The binder covers a largely helical surface of the target, 7,8-dihydroneopterin aldolase from Alphaproteobacteria, together with an adjoining stretch that carries two arginines on either side of an isoleucine.

Target sequence: MYRIFVRDLVLFVEVGVYESEKNRQQRIRLNIELDCEDTIAAAQDRIRGVVCYFSVVERIRAMLAEGHINLIETVADRAALLCLEDTRVHEARVTVEKLDVLDDAASVGVTVSRRR

Starting minibinder, 87 residues: GVEEKLRRIEELREAIIEEIRLIGLDPERAEIYLKMLDYILRQAAEELAGAKSEEEKESYAQDAILDQEYLLEQLRLVRRAKERARQ

Backbone model:
């Protein structure tokens, strides 16, 4: 197994249950870890042999643009399941944080892990 | 044959460029995929130039086809996701 990661991806999304959170975007931070089937030696330095993290990130952006999501737990769950659509990904761990919720905390967040 | 695989490589190059255009990514993100395509094609050109037999040429051309097919599939996944989001 090898691990791909995306660190501190900041996105502006419609999320949250409160009326003040509707119809506006807020900052969330994603941290993604993908445990992938070890194809590195077989890949022989070719891009087809590894998981494309650019594609994963773009698909997550598109999913988050589908509309308002109430819970960051749902964001994390959907992002993790989306990563598993590449059959070479065996486990996806997604941490989602709201950065602007508490004055005296850097963030509040959730981590969701999904595996095949 | 080699000739057929070389024609396929050109067809895939055109398909990948068109897919990038259809997705509508901003220029910076689109450039990432264009650079991936350029890398695939430069690697193929170097390998083909160094090939010592028709068997080697065919194998290198096949590798380029598989690399391009992978890139095209990744782009099509992105486009489908973006089309869903626009509903």
């Amino acid at each position: 197994m090898y691990r791909i990661f995306v660190r501190d991806l900041v996105l502006f999304v419609e999320v949250g249950v409160y009326e003040s959170e509707k119809n506006r975007q807020q900052r969330i931070r994603l941290n993604i870890e993908l445990d992938c089937e070890d194809t590195i030696a077989a890949a022989q330095d070719r891009i087809r042999g590894v998981v494309c993290y650019f594609s994963v990130v773009e698909r997550i952006r598109a999913m988050l643009a589908e509309g308002h999501i109430n819970l960051i737990e749902t964001v994390a769950d959907r992002a993790a399941l989306l990563c598993l659509e590449d059959t070479r990904v065996h486990e996806a761990r997604v941490t989602v944080e709201k950065l602007d919720v508490l004055d005296d905390a850097a963030s509040v967040g959730v981590t969701v892990s999904r595996r095949r | 044959g080699v000739e057929e695989k070389l024609r396929r490589i050109e067809e895939l190059r055109e398909a990948i460029i068109e897919e990038i255009r259809l997705i509508g990514l901003d220029p910076e993100r689109a450039e990432i995929y264009l650079k991936m395509l350029d890398y695939i094609l430069r690697q193929a050109a170097e390998e083909l130039a160094g090939a010592k037999s028709e068997e080697e040429k065919e194998s290198y051309a096949q590798d380029a086809i598989l690399d391009q097919e992978y890139l095209l599939e990744q782009l099509r996944l992105v486009r489908r996701a973006k089309e869903r989001a626009r509903q």

All structures and binding outcomes here are computed, and none is measured. Initially, the binder's second and third helices form the interface. Its Glu47, Asp63 and Asp67 face the target's Arg46 and Arg48, its Tyr70 lies against target Ile47, and its Arg29 and Arg84 pair with target Glu58 and Glu66, respectively. Each candidate is made by changing the incumbent, the best binder so far.

## Candidate 1

With alanine in place of Asp67 and lysine in place of Val78, predicted binding is far inferior to the starting design's. Asp67 forms salt bridges with target Arg46 and Arg48, and Val78 rests on target Ser55 and Glu58. The candidate cannot be placed reliably, so lost charge pairing and crowding by lysine are only possible explanations.

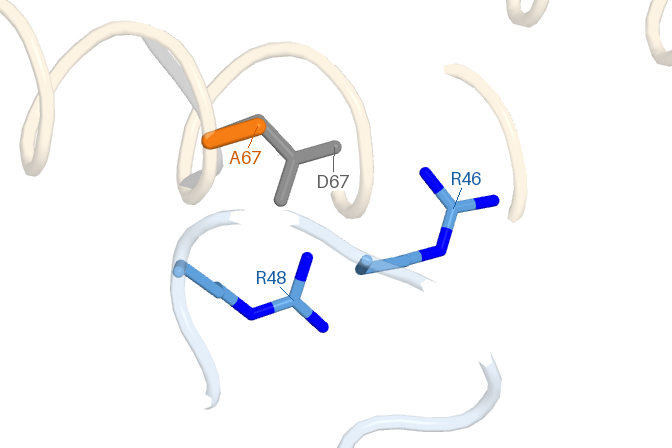
Alanine in place of Asp67, overlaid on the earlier pose near target Arg46 and Arg48, with the old side chain gray, the new orange and target residues blue. Dashes in these pictures mark polar contacts in a single prediction; a bond that most other predictions lack is treated as absent in the text.

## Candidate 2

The binder bearing proline in place of Ile32 and phenylalanine in place of Tyr33 is predicted to engage the target more tightly than the incumbent. Proline keeps the contact with target Phe54. Phenylalanine gives up a hydrogen bond to the target's Ser55 backbone but settles against Phe54, Ser55 and Glu58, while binder Met36 reaches target Cys52. Better nonpolar packing may outweigh the lost bond. Both changes are carried forward.

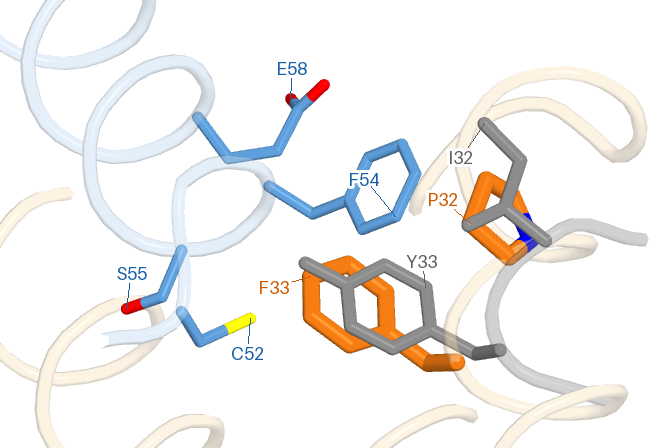
Proline and phenylalanine in place of Ile32 and Tyr33, with target Cys52, Phe54, Ser55 and Glu58.

## Candidate 3

The candidate with phenylalanine in place of Tyr39 and lysine in place of Gln87 is computed to bind about as well. Neither position touches the target consistently, before or after, and the incumbent stays.

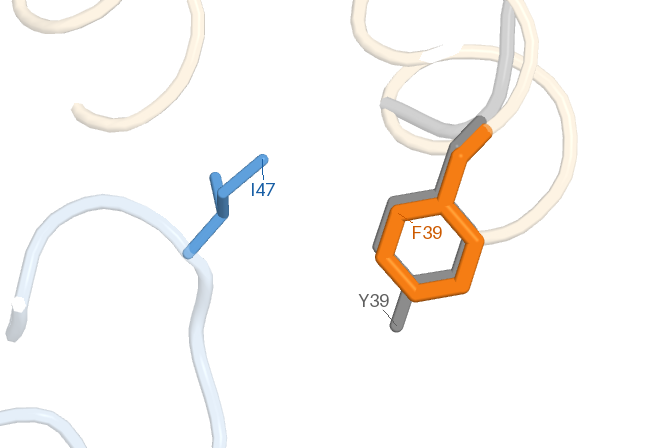
Phenylalanine in place of Tyr39, near target Ile47.

## Candidate 4

Given asparagine in place of Asp67 and arginine in place of Ala85, the binder is expected to bind much less strongly. The neutral amide trades salt bridges with target Arg46 and Arg48 for a hydrogen bond to Arg48. The new arginine retains contact with target Glu66 and adds Ala65, making the lost negative charge the likelier cause.

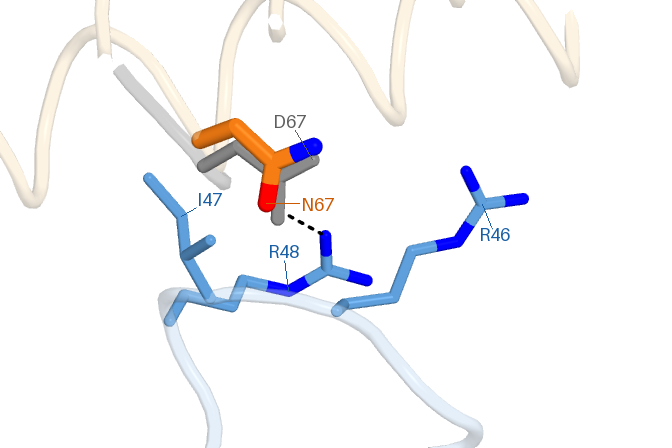
Asparagine in place of Asp67, with target Arg46, Ile47 and Arg48.

## Candidate 5

With proline in place of Ile40 and methionine in place of Arg84, the modelled candidate looks like a worse binder than the incumbent. Proline only grazes target Ile47, where isoleucine packs, and may strain its helix. Methionine cannot keep the salt bridge that Arg84 now makes with target Glu85. Either loss could matter.

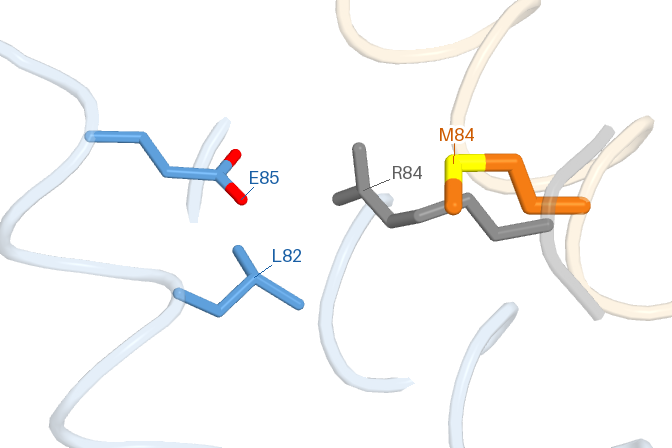
Methionine in place of Arg84, near target Leu82 and Glu85.

## Candidate 6

Set against the incumbent, the candidate with glutamine in place of Arg84 and phenylalanine in place of Gln87 shows inferior predicted binding. Glutamine merely brushes target Glu66 and Glu85, and binder position 87 still lacks a lasting contact. This points to the lost salt bridge with Glu85.

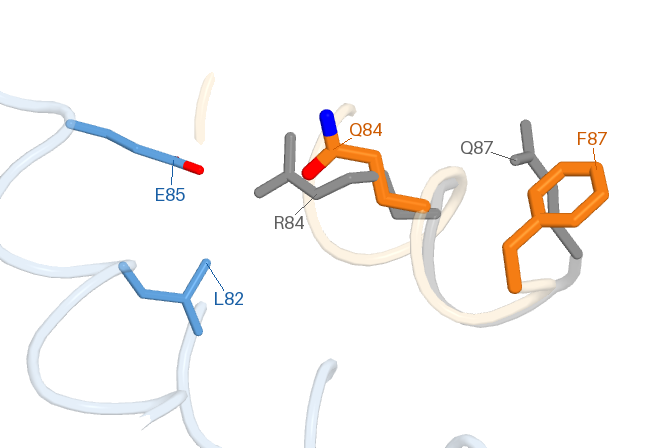
Glutamine and phenylalanine in place of Arg84 and Gln87, with target Leu82 and Glu85.

## Candidate 7

The binder bearing leucine in place of Asp67 and lysine in place of Tyr70 is predicted to engage far less tightly. In the incumbent, Asp67 pairs with target Arg46 and Arg48, while Tyr70 lies against target Ile47, Arg48 and Arg88 and hydrogen-bonds to the Val50 and Cys52 backbone. No dependable pose emerges, but removing an acid and adding a cation plausibly suits this basic patch poorly.

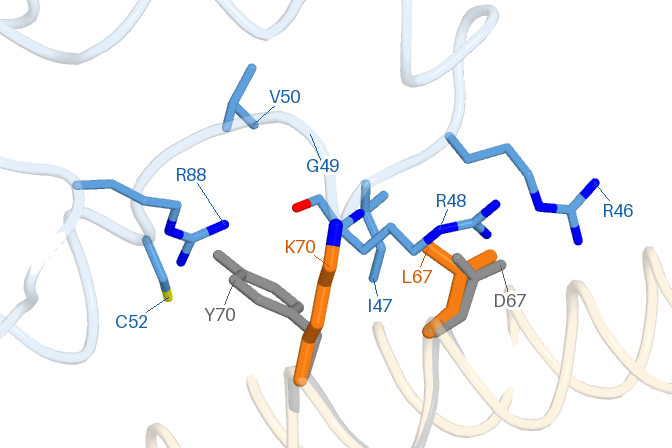
Leucine and lysine in place of Asp67 and Tyr70, overlaid on the earlier pose with target Arg46 through Val50, Cys52 and Arg88.

## Candidate 8

The candidate with valine in place of Ile40 and arginine in place of Leu77 is computed to bind about as well, leaving the incumbent in place. Valine, branched like isoleucine, still meets target Ile47. Arginine exchanges packing against target Arg59 for a salt bridge with target Asp86, perhaps offset by repulsion from Arg59.

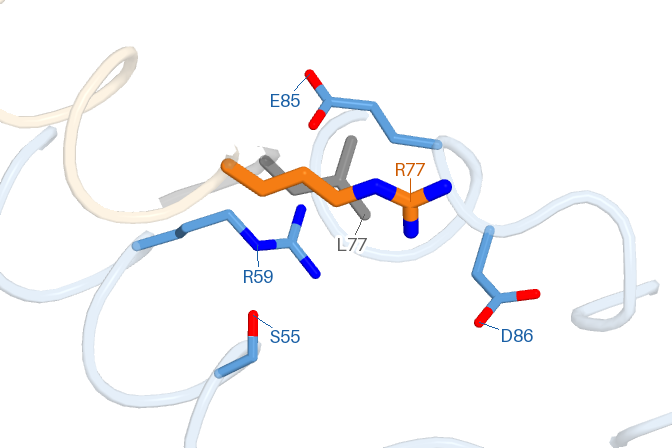
Arginine in place of Leu77, with target Ser55, Arg59, Glu85 and Asp86.

## Candidate 9

Given glutamate in place of Met36 and methionine in place of Ile40, the binder is expected to bind less strongly. Glutamate keeps contact with target Ile47 but loses Cys52, and the new methionine scarcely reaches Ile47. A charge beside nonpolar residues and looser packing may both contribute.

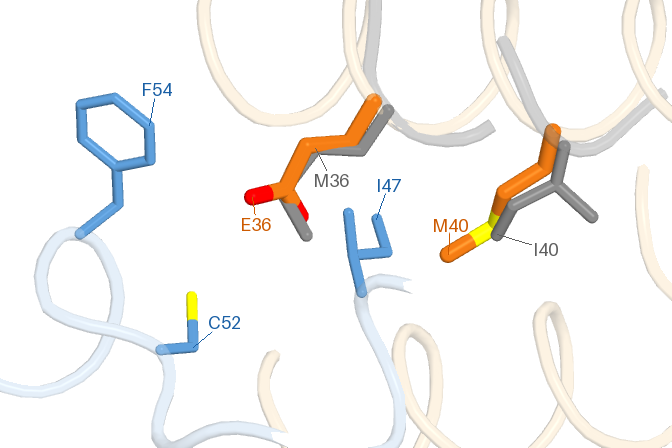
Glutamate and methionine in place of Met36 and Ile40, with target Ile47, Cys52 and Phe54.

## Candidate 10

With aspartate in place of Leu77 and lysine in place of Arg84, the modelled candidate looks neither better nor worse than the incumbent, which stays. Packing against target Arg59 fades, and lysine leaves target Glu85 to skim Glu66. The retained positive charge, or a new hydrogen bond from binder Tyr70 to target Arg88, may compensate.

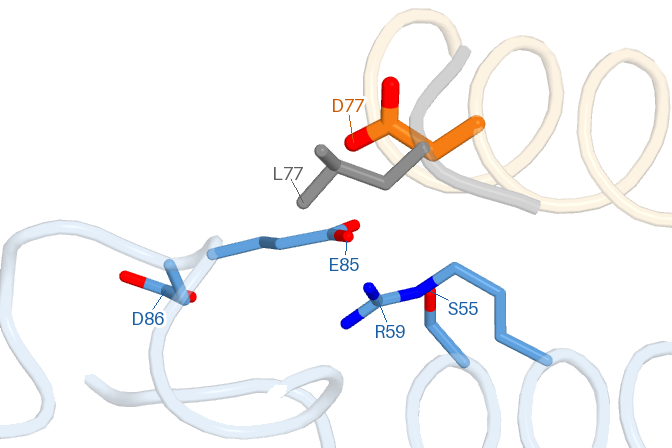
Aspartate in place of Leu77, with target Ser55, Arg59, Glu85 and Asp86.

## Candidate 11

Set against the incumbent, the candidate with proline in place of Asp26 and arginine in place of Gln43 shows superior predicted binding. Whereas glutamine hardly meets target Arg46, the longer arginine lies against it despite their like charges and hydrogen-bonds to the target backbone at Gln44 and Asp45. Binder Tyr39 and Tyr70 gain hydrogen bonds to the target's Asp45 backbone and Arg88, respectively. These bonds may explain the gain, although proline, with no stable target contact, could stiffen its loop. Both changes are kept.

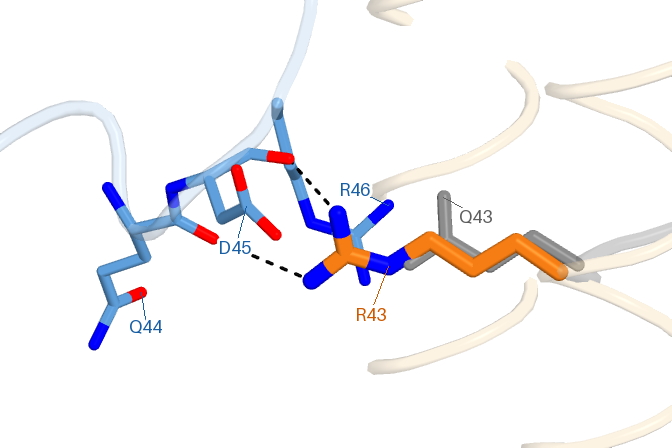
Arginine in place of Gln43, with target Gln44, Asp45 and Arg46.

## Candidate 12

The binder bearing aspartate in place of Arg42 and valine in place of Lys82 is predicted to engage more tightly, and becomes the incumbent. The contacts do not explain this: position 42 has no persistent partner, and position 82 only grazes target Ala62 either way. Reduced positive charge might ease the approach to the target's arginines.

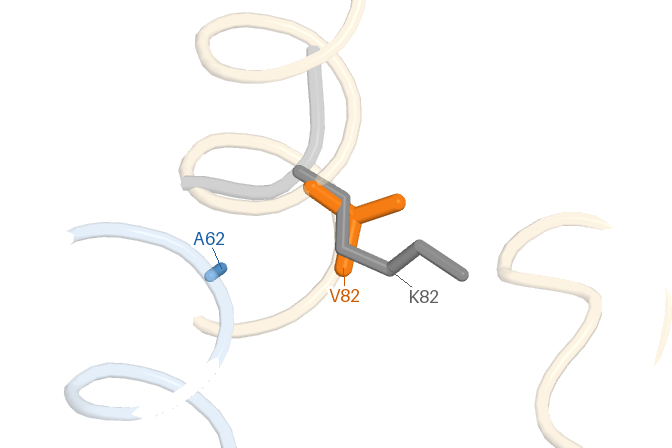
Valine in place of Lys82, near target Ala62.

## Candidate 13

The candidate with aspartate in place of Glu47 and alanine in place of Leu77 is computed to bind worse. The shorter acid still pairs with target Arg46, while alanine largely withdraws from target Arg59. Candidates 8 and 10 lose that packing without a net penalty, so the cause remains unclear.

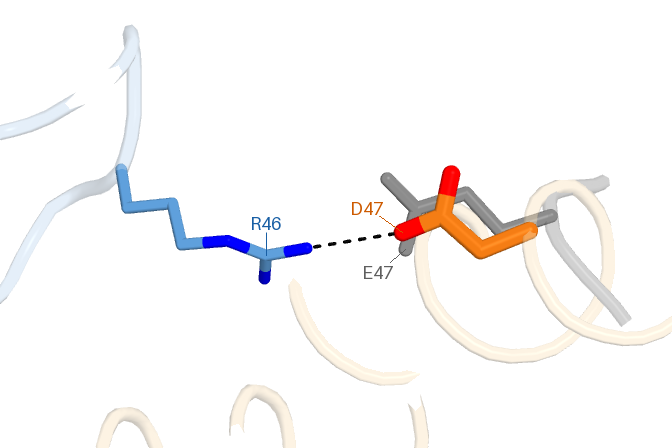
Aspartate in place of Glu47, with target Arg46.

## Candidate 14

Given lysine in place of Leu25 and methionine in place of Asp63, the binder is expected to bind much less strongly. Methionine preserves packing against target Arg46 and a backbone hydrogen bond to Arg48, but forfeits the salt bridges to both. That loss probably matters, though lysine also abandons leucine's contact with target Glu58.

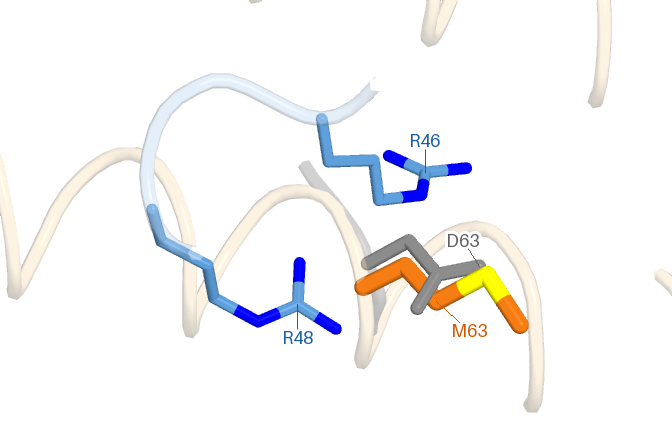
Methionine in place of Asp63, with target Arg46 and Arg48.

## Candidate 15

With asparagine in place of both Asp63 and Asp67, the modelled candidate looks like a far worse binder. Their salt bridges to target Arg46 and Arg48 vanish, position 63 disengages, and position 67 retains only target Ile47. Because asparagine nearly matches aspartate in shape, charge appears to be what this pair supplies.

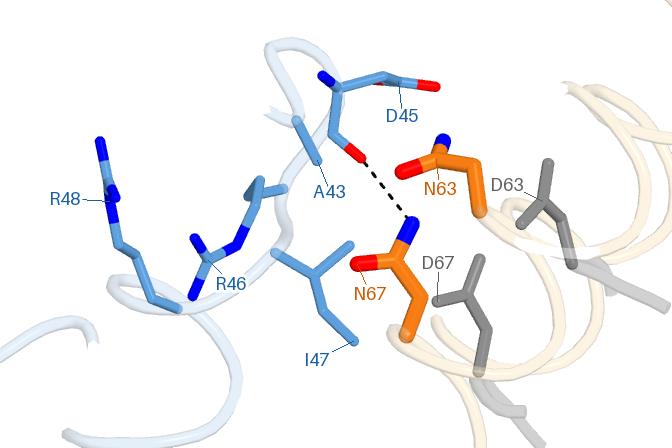
Asparagines in place of Asp63 and Asp67, with target Asp45 through Arg48.

## Candidate 16

With tryptophan in place of Ile40 and methionine in place of Arg84, predicted binding is far inferior to the incumbent's. Tryptophan touches target Arg46 as well as Ile47, but binder Met36, Tyr39 and Arg43 lose contacts with target Cys52, Ile47 and Gln44, respectively, suggesting that its bulk displaces them. Methionine also removes Arg84's salt bridge, now with target Glu66.

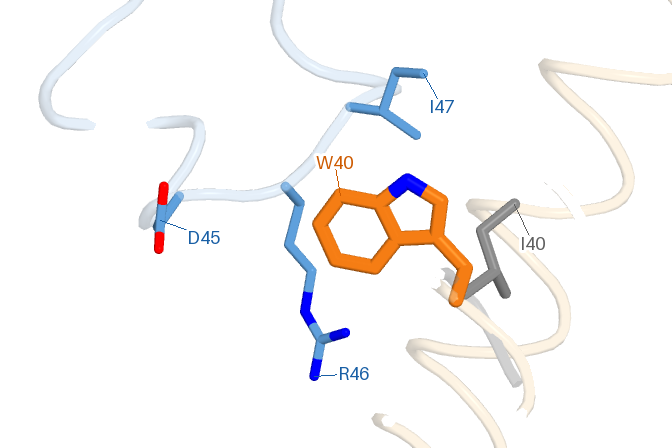
Tryptophan in place of Ile40, with target Asp45, Arg46 and Ile47.

## The resulting design

Candidate 12 is the best overall and is predicted to bind far better than the start. It carries Pro26, Pro32, Phe33, Asp42, Arg43 and Val82.

Final sequence: GVEEKLRRIEELREAIIEEIRLIGLPPERAEPFLKMLDYILDRAAEELAGAKSEEEKESYAQDAILDQEYLLEQLRLVRRAVERARQ

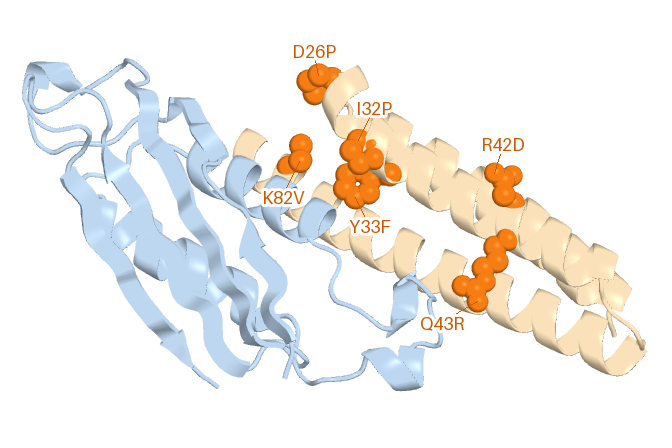
The final complex, with the target pale blue, the binder pale orange and side chains differing from the start as orange spheres.

The predictions most clearly favor negative charge at binder positions 63 and 67, opposite target Arg46 and Arg48. Every candidate lacking either aspartate fares far worse. Nearby, binder Glu47 adds a salt bridge, and Tyr70 combines aromatic packing with hydrogen bonds to the target backbone.

Because changes come in pairs, individual preferences are inferences. On the binder's second helix, the predictions favor Pro32 and Phe33 against target Phe54, nonpolar Met36 beside target Cys52, a compact isoleucine or valine at 40 against target Ile47, and an arginine at 43 that reaches the target backbone. On the third helix, they favor arginine or lysine at 84, near target Glu66 and Glu85, while position 77 appears more permissive. They argue against neutralizing the two aspartates or position 84, and against lysine at 70, glutamate at 36, or proline or larger side chains at 40.